# Editing a nanobody against a ubiquitin-like domain

The target is a ubiquitin-like domain-containing protein from Paenibacillaceae: MIFLYVYEQGNPPALCLPVNPEDKWAEFKQVIGGLYKLNADEAKMTYFDEPFTPQDDRTLAELGIKHKGLLKIVG

The starting nanobody, numbered sequentially along its chain: QVQLVESGGGSVQAGGSLRLSCAASGYTSGIYFMAWFRQAPGKGDERVAVIEIASGITNYADSVKGRFTISQDNAKNTVYLQMNSLKPEDTALYYCASLSRTSNGPLKFNWGQGTQVTVSS

In silico complex, binder last:
Amino acid sequence: MIFLYVYEQGNPPALCLPVNPEDKWAEFKQVIGGLYKLNADEAKMTYFDEPFTPQDDRTLAELGIKHKGLLKIVG
Amino acid sequence: QVQLVESGGGSVQAGGSLRLSCAASGYTSGIYFMAWFRQAPGKGDERVAVIEIASGITNYADSVKGRFTISQDNAKNTVYLQMNSLKPEDTALYYCASLSRTSNGPLKFNWGQGTQVTVSS
Repeated sequence: MIFLYVYEQGNPPALCLPVNPEDKWAEFKQVIGGLYKLNADEAKMTYFDEPFTPQDDRTLAELGIKHKGLLKIVG
Repeated sequence: QVQLVESGGGSVQAGGSLRLSCAASGYTSGIYFMAWFRQAPGKGDERVAVIEIASGITNYADSVKGRFTISQDNAKNTVYLQMNSLKPEDTALYYCASLSRTSNGPLKFNWGQGTQVTVSS
């Protein structure tokens, strides 16, 4: 288990989420959608300020998510 | 799985107060966050308050800061939303949510059914 910080642009502070690096994006994106009431497939995201384009069948680890990572929702 | 039941909604006049409760049951030891959301007629949902269960750290929407307070009673697995200085624009269905996981399961976001709050001028 690792901690992932999630931040929505203009909506501080970031939330610190305990995630399993082996969880699939398909499942984790539902958490994002619920937490921020958005469509995670249409949201623009960055990981450590680099563009982040996840795929449903990839794990968080395969997408490069690391302990104390920062995932931002920017649009 | 976590089940959430809200209570405490009702009708009040502007300037009044209400306290909402959200009782959690099931696998409550895996809850990381509890939150209050509201959905007003014709508007999208708004996250109004969040509490981190282990730390007690809270977060509020700007629209409710200074008027609403989220708190917890861990012995009862319950969070509260104290709503003071209510305004007609606070009229909404208020529902709680939890972010939780079992030891071997995926992280899950769960919703209650909600409790109606109506504030008349």

All structures and binding outcomes here are computer predictions, not measurements.

## Round 1

Problem: With proline in place of Leu107 in CDR3, is the nanobody predicted to out-bind the starting design?

Solution: No, it falls short and is dropped. Neither version settles into a reliable pose, so contacts cannot explain the decline.

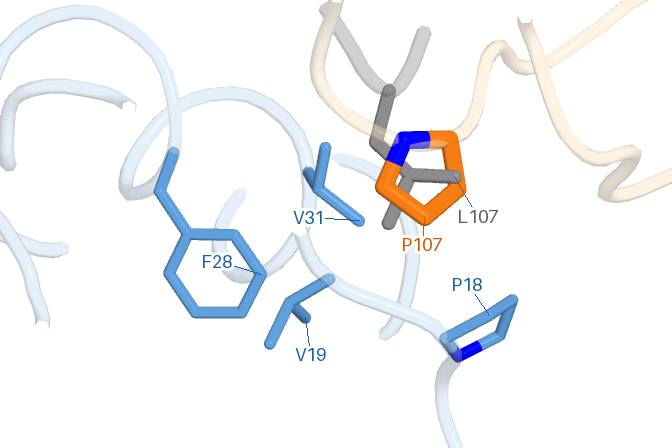
Proline in place of Leu107 with target Pro18, Val19, Phe28 and Val31; the old side chain is gray, the new orange and the target's residues blue. These views use one predicted model apiece and draw its polar contacts as dashes; the discussion ignores those that don't recur across predictions.

## Round 2

Problem: Is tryptophan in place of Leu107 bad news for predicted binding?

Solution: No, it is neutral, and the starting design stays. Both poses are uncertain, so the tie says little about room for a large ring.

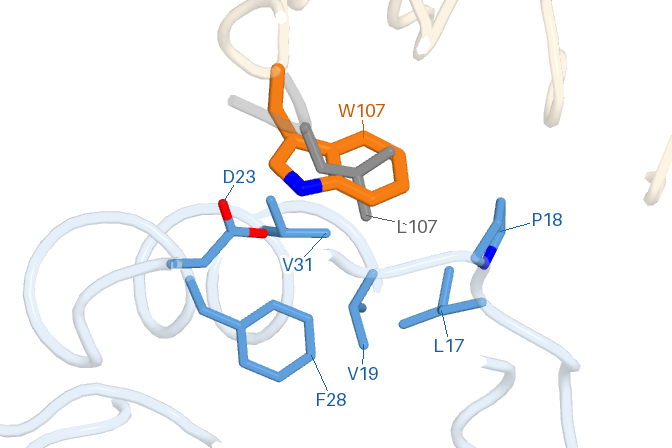
Tryptophan in place of Leu107, with target Leu17, Pro18 and Val31.

## Round 3

Problem: Do valines in place of Phe33 and Met34, in CDR1, sacrifice predicted binding strength?

Solution: No, strength improves, and this becomes the working design. A credible pose appears, with Val33 grazing the target's Leu17 and Leu35 and Val34 making no lasting contact. Smaller side chains may let the nanobody seat itself, though neither edit can be credited alone.

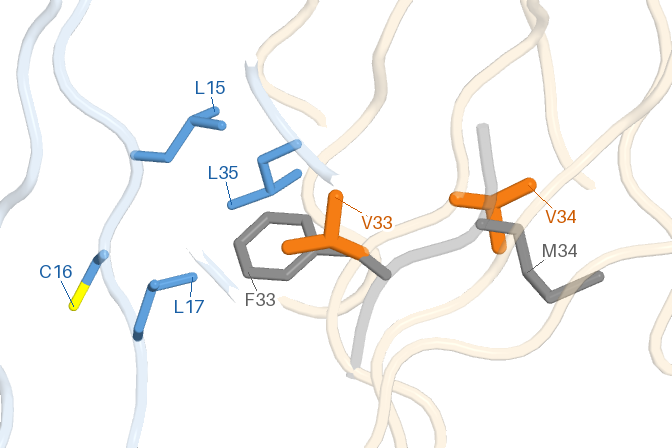
Valines in place of Phe33 and Met34, with target Leu17 and Leu35.

## Round 4

Problem: Can tyrosine in place of Asn59, in CDR2, beat the working design in predicted binding?

Solution: No, it ties, so Asn59 stays. Asparagine hydrogen-bonds to the backbone of the target's Pro12 and rests against Pro13. Tyrosine keeps Pro13 and reaches Leu15 but loses the bond, apparently an even trade.

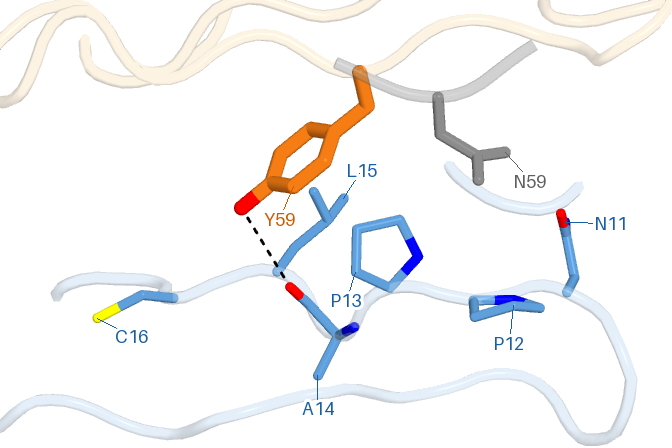
Tyrosine in place of Asn59, with target Pro12, Pro13 and Leu15.

## Round 5

Problem: Are glycine in place of Arg101 and asparagine in place of Phe109, both in CDR3, bad news for predicted binding?

Solution: Yes, binding suffers badly, and both are discarded. Arg101 only brushes the target's Met1, while Phe109 lies against its helix at Gly34 and Leu35. The variant has no dependable pose; lost hydrophobic contact or a floppier loop could be responsible.

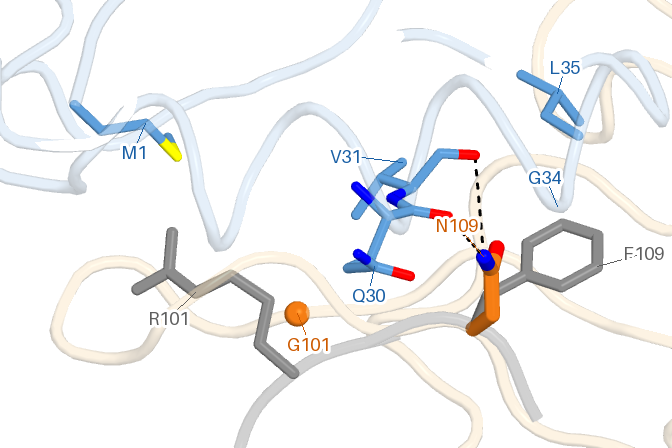
Glycine in place of Arg101 and asparagine in place of Phe109, with target Met1, Gly34 and Leu35.

## Round 6

Problem: Does isoleucine in place of Val50, in CDR2, cost predicted strength?

Solution: No, strength is preserved, though without a gain Val50 stays. Both side chains pack against the target's Leu15, so the extra carbon seems to add little.

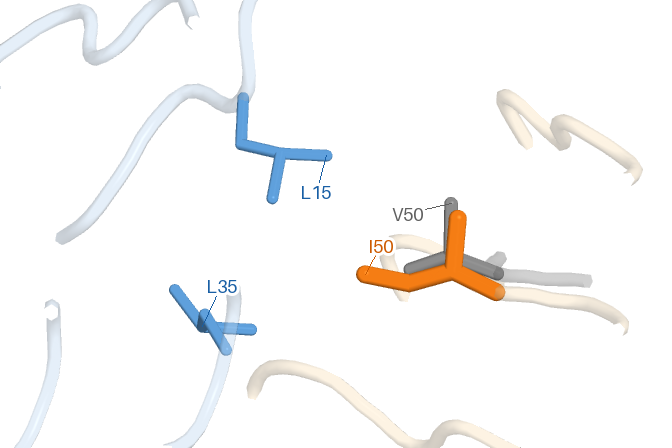
Isoleucine in place of Val50, with target Leu15 and Leu35.

## Round 7

Problem: Is lysine in place of Arg101 expected to bind better than the working design?

Solution: Yes, far better, and it is carried forward. Where arginine skims the target's Met1, lysine packs against Met1, Pro18 and Val19 and hydrogen-bonds to Asn20. The nanobody's Asn104 and Gly105 gain backbone hydrogen bonds to Asn20, and its Asn59 bonds to the target's Asn11. The charge is unchanged, so lysine's slimmer tip probably lets CDR3 settle against the strand.

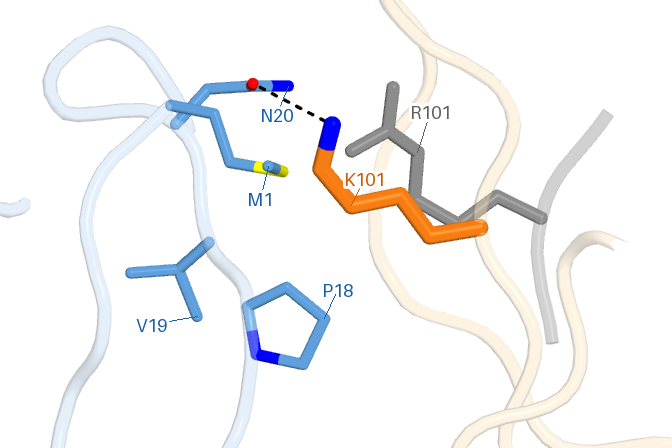
Lysine in place of Arg101, with target Met1, Pro18, Val19 and Asn20.

## Round 8

Problem: Does methionine in place of Leu99, in CDR3, spell trouble for predicted binding?

Solution: Yes, binding suffers, so Leu99 stays. Leucine spans the target's strand residue Leu17 and helix residues Val31 and Leu35. Methionine holds only the helix, suggesting that a branched side chain fills this hydrophobic space better.

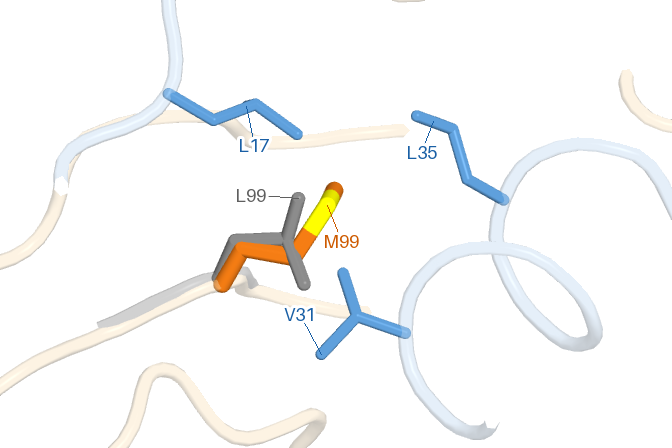
Methionine in place of Leu99, with target Leu17, Val31 and Leu35.

## Round 9

Problem: Does lysine in place of Pro106, in CDR3, sacrifice predicted strength?

Solution: Yes, a great deal, and it is rejected. Proline lightly touches the target's Asn20, Asp23 and Glu27, and lysine forms salt bridges with both acids. However, the nanobody's Leu99 loses target Leu35, and its Lys101 loses Met1 and Pro18. Proline's rigid ring may hold the loop in a shape worth more than those bridges.

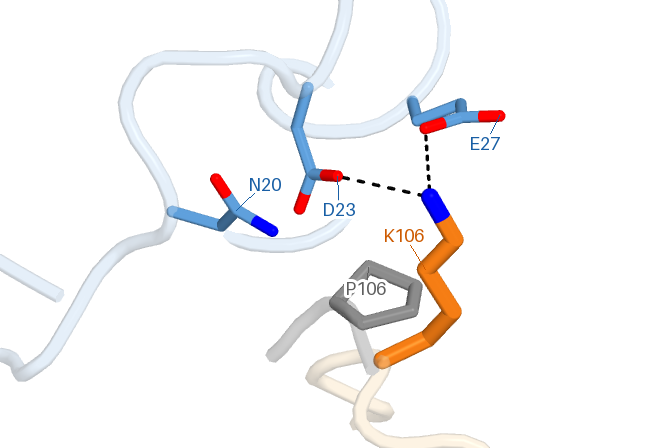
Lysine in place of Pro106, with target Asn20, Asp23 and Glu27.

## Round 10

Problem: Can methionine in place of Pro106 out-bind the working design in the model?

Solution: No, it falls far short, and Pro106 remains. Proline's light contacts give way to an uncertain pose. An uncharged replacement also does poorly, which again points to loop shape.

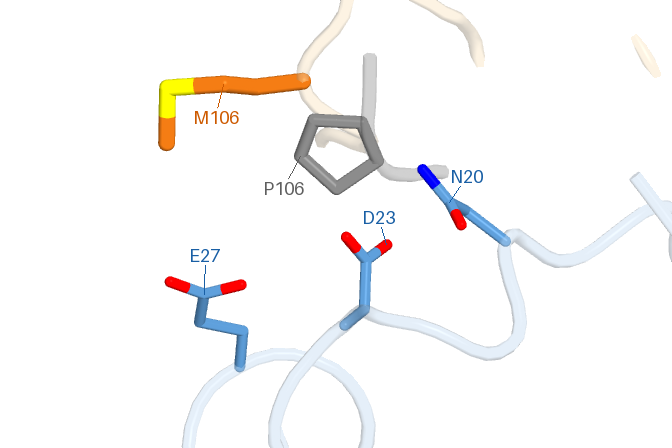
Methionine in place of Pro106, with target Asn20, Asp23 and Glu27.

## Round 11

Problem: Is isoleucine in place of Phe109 bad news for predicted binding?

Solution: No, good news: binding rises, and Ile109 joins the working design. Phenylalanine covers the target's Val31, Gly34 and Leu35, while isoleucine keeps only Gly34. However, the framework's Phe37 now packs on target Leu35, and its Trp111 on Gly34. The smaller side chain plausibly lets the helix come closer to the framework.

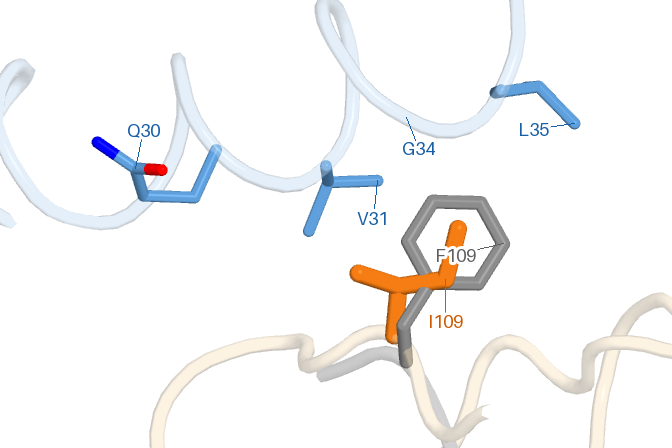
Isoleucine in place of Phe109, with target Val31, Gly34 and Leu35.

## Round 12

Problem: Do arginine in place of Lys108 and phenylalanine in place of Ile109 give up predicted strength?

Solution: Yes, strength drops sharply, and neither is kept. Lys108 grazes the target's Val31, whereas arginine finds no stable partner. Phe109 adds target Leu35 to its Gly34 contact, but the nanobody's Asn104 loses its backbone bond to Asn20. The fall exceeds what undoing round 11 would suggest, so arginine probably contributes.

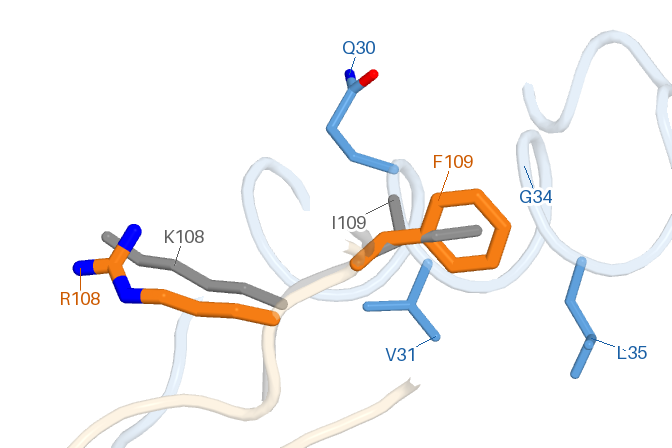
Arginine in place of Lys108 and phenylalanine in place of Ile109, with target Val31, Gly34 and Leu35.

## Round 13

Problem: Is arginine in place of Gly105, in CDR3, predicted to out-bind the working design?

Solution: No, it ties, and Gly105 stays. Arginine merely brushes the target's Asn20, and the backbone bonds to it from positions 104 and 105 disappear. New packing of the nanobody's Pro106 against target Asp23 may compensate.

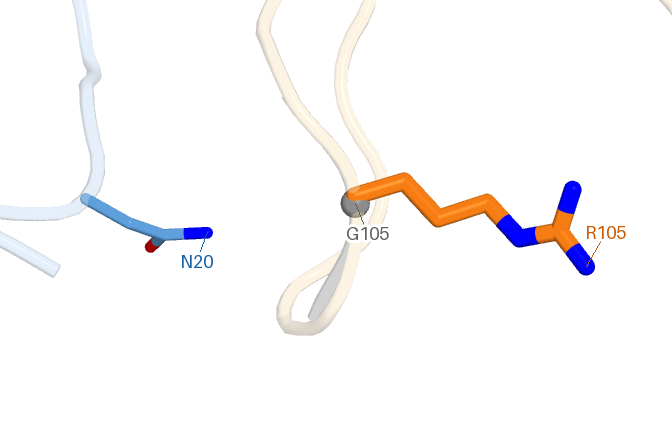
Arginine in place of Gly105, with target Asn20.

## Round 14

Problem: Does tyrosine in place of Leu107 bode ill for predicted binding?

Solution: Yes, binding suffers heavily, so Leu107 stays. Leucine nestles among the target's Leu17, Pro18 and Val31, while tyrosine leaves the pose unresolved. Its ring probably fits poorly between strand and helix. Tryptophan's earlier tie came in a design with no reliable pose to lose.

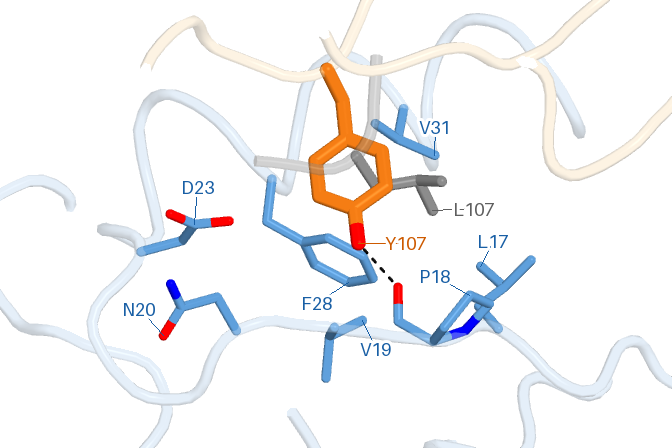
Tyrosine in place of Leu107, with target Leu17, Pro18 and Val31.

## Round 15

Problem: Do valine in place of Glu52, in CDR2, and histidine in place of Ile109 sacrifice predicted strength?

Solution: Yes, much of it, and both are dropped. Glu52 packs against the target's Cys16 and hydrogen-bonds to its backbone, while Ile109 sits on Gly34. The variant has no trustworthy pose. Valine's side chain cannot make that bond and histidine is more polar than isoleucine, so either could be responsible.

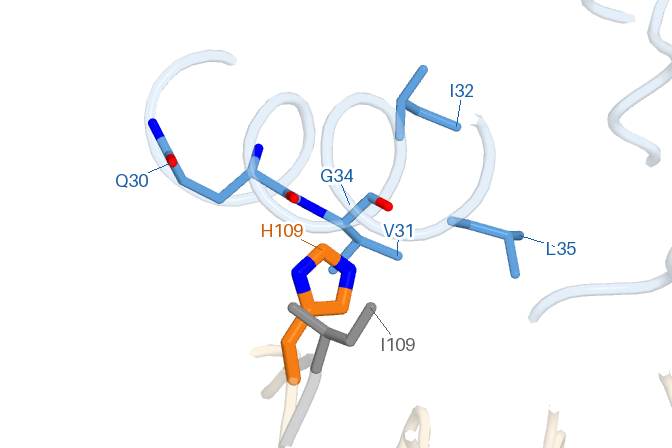
Histidine in place of Ile109, laid onto the earlier design's pose, with target Val31, Gly34 and Leu35.

## Round 16

Problem: With tyrosine in place of Lys101 and phenylalanine in place of Leu107, is the variant expected to beat the working design?

Solution: No, it falls far short and is set aside. Lys101's hold on the target's Met1 and Pro18 through Asn20, and Leu107's on Leu17, Pro18 and Val31, give way to an uncertain pose. The rings may crowd the strand, though their effects cannot be separated.

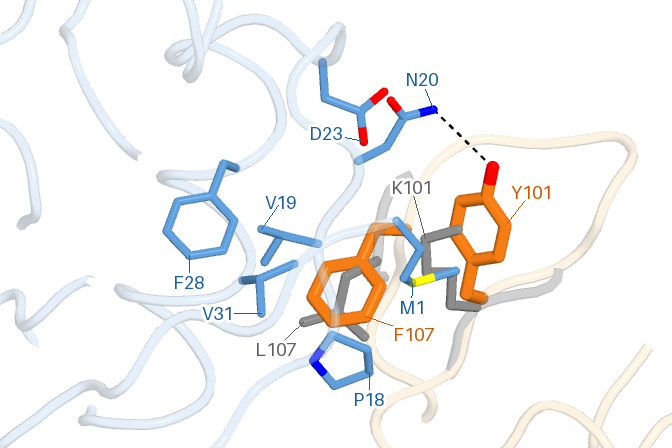
Tyrosine in place of Lys101 and phenylalanine in place of Leu107, with target Met1, Pro18, Asn20 and Val31.

## Round 17

Problem: Are arginine in place of Asn59 and glutamate in place of Ile109 bad news for predicted binding?

Solution: Yes, very bad news, and neither is kept. Arginine trades the bond to target Pro12 for backbone bonds to Pro13 and Ala14 and packing that extends to Leu15. Glutamate only skims the helix at Gln30, Val31 and Gly34. The nanobody's Arg47 gains a salt bridge to target Glu8, but its Tyr95 loses Lys37 and its Leu99 loses Leu17. A charge beside the largely nonpolar helix face may shift the pose, although arginine could too.

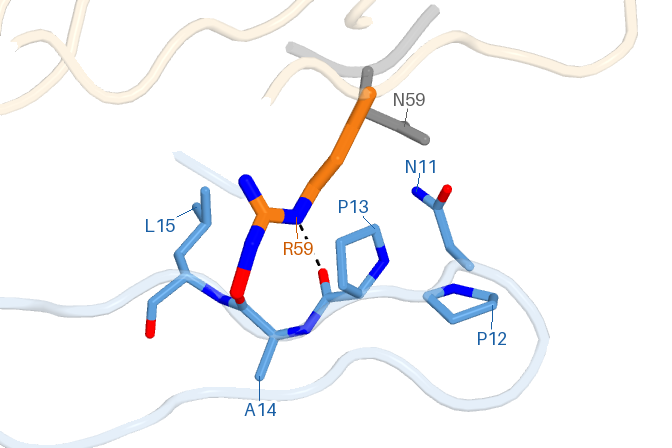
Arginine in place of Asn59, with target Pro12, Pro13, Ala14 and Leu15.

## Round 18

Problem: Does asparagine in place of Pro106 cost predicted strength?

Solution: Yes, the loss is large, and Pro106 stays. Proline now packs against the target's Glu27, whereas asparagine only grazes Asn20, Asp23 and Glu27. As with lysine here, the nanobody's Leu99 loses target Leu35 and its Lys101 loses Met1 and Pro18, consistent with proline bracing the loop.

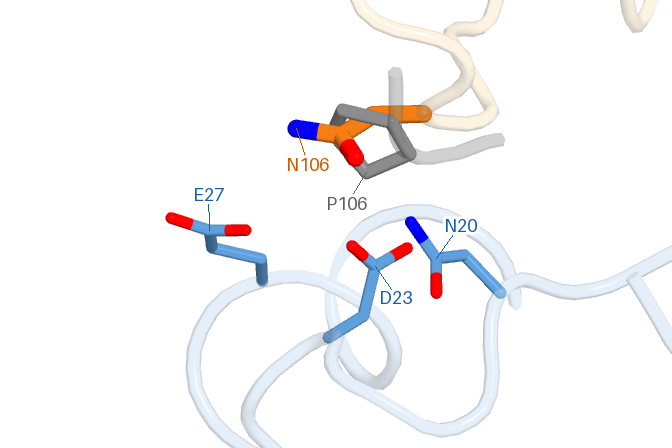
Asparagine in place of Pro106, with target Asn20, Asp23 and Glu27.

## Round 19

Problem: With tryptophan in place of Glu52 and leucine in place of Ile57, both in CDR2, is the variant predicted to out-bind the working design?

Solution: No, it falls far short, and both are discarded. Tryptophan keeps the bond to the target's Cys16 backbone but packs on Leu15 instead, and leucine loses isoleucine's contact with Pro13. Despite some new contacts elsewhere, the nanobody's Asp45 loses its salt bridge to target Lys37, its Leu99 loses Leu17 and its Lys101 loses Met1. The pair seems to displace the wider interface.

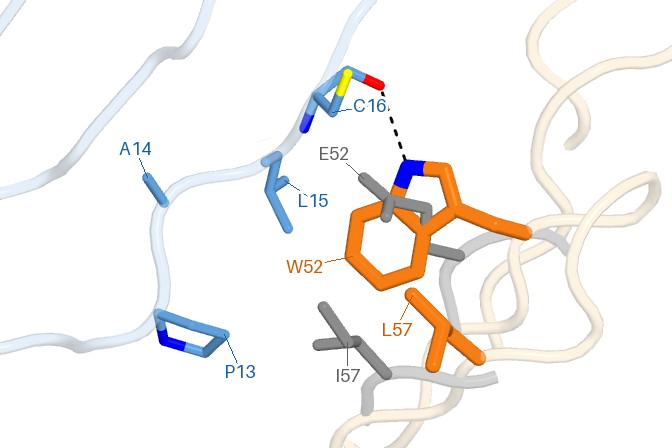
Tryptophan in place of Glu52 and leucine in place of Ile57, with target Pro13, Leu15 and Cys16.

## The final design

The best design comes from round 11 and carries Val33, Val34, Lys101 and Ile109. It has a confidently modelled interface and is predicted to bind far better than the start.

Final sequence: QVQLVESGGGSVQAGGSLRLSCAASGYTSGIYVVAWFRQAPGKGDERVAVIEIASGITNYADSVKGRFTISQDNAKNTVYLQMNSLKPEDTALYYCASLSKTSNGPLKINWGQGTQVTVSS

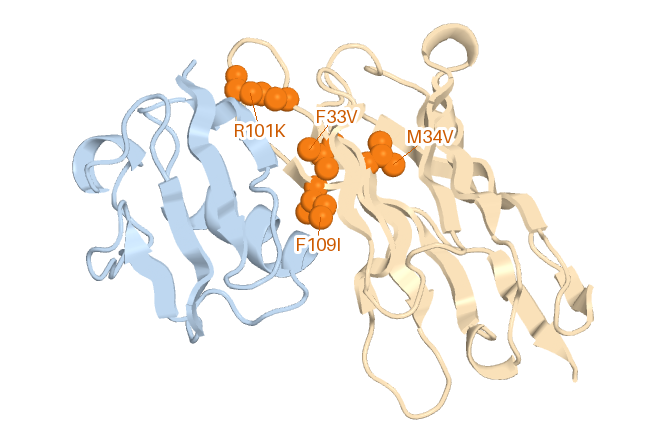
The final complex, with the target pale blue, the nanobody pale orange and the side chains that differ from the start as orange spheres.

## What this target wants

The predictions favor branched aliphatic side chains in CDR3: Leu99 and Leu107 between the target's strand (Leu17, Pro18) and helix (Val31, Leu35), and Ile109 against its Gly34. They also favor a slender Lys101 reaching the target's Asn20, a rigid Pro106, and valines at CDR1 positions 33 and 34, tested only together.

Around this core, CDR2's Val50, Glu52, Ile57 and Asn59 line the target from Pro12 to Cys16, with the polar pair bonding to its backbone. The framework's Phe37, Arg47 and Trp111 meet the helix, while Asp45 and Tyr95 hold the target's Lys37.

Positions 50, 59 and 105 each tolerate a substitution without predicted gain. The predictions argue against replacing Pro106, even for salt bridges, and against aromatic rings at 107 once the pose is established. Polar residues at 109 also look unfavorable, though they appear only alongside other edits.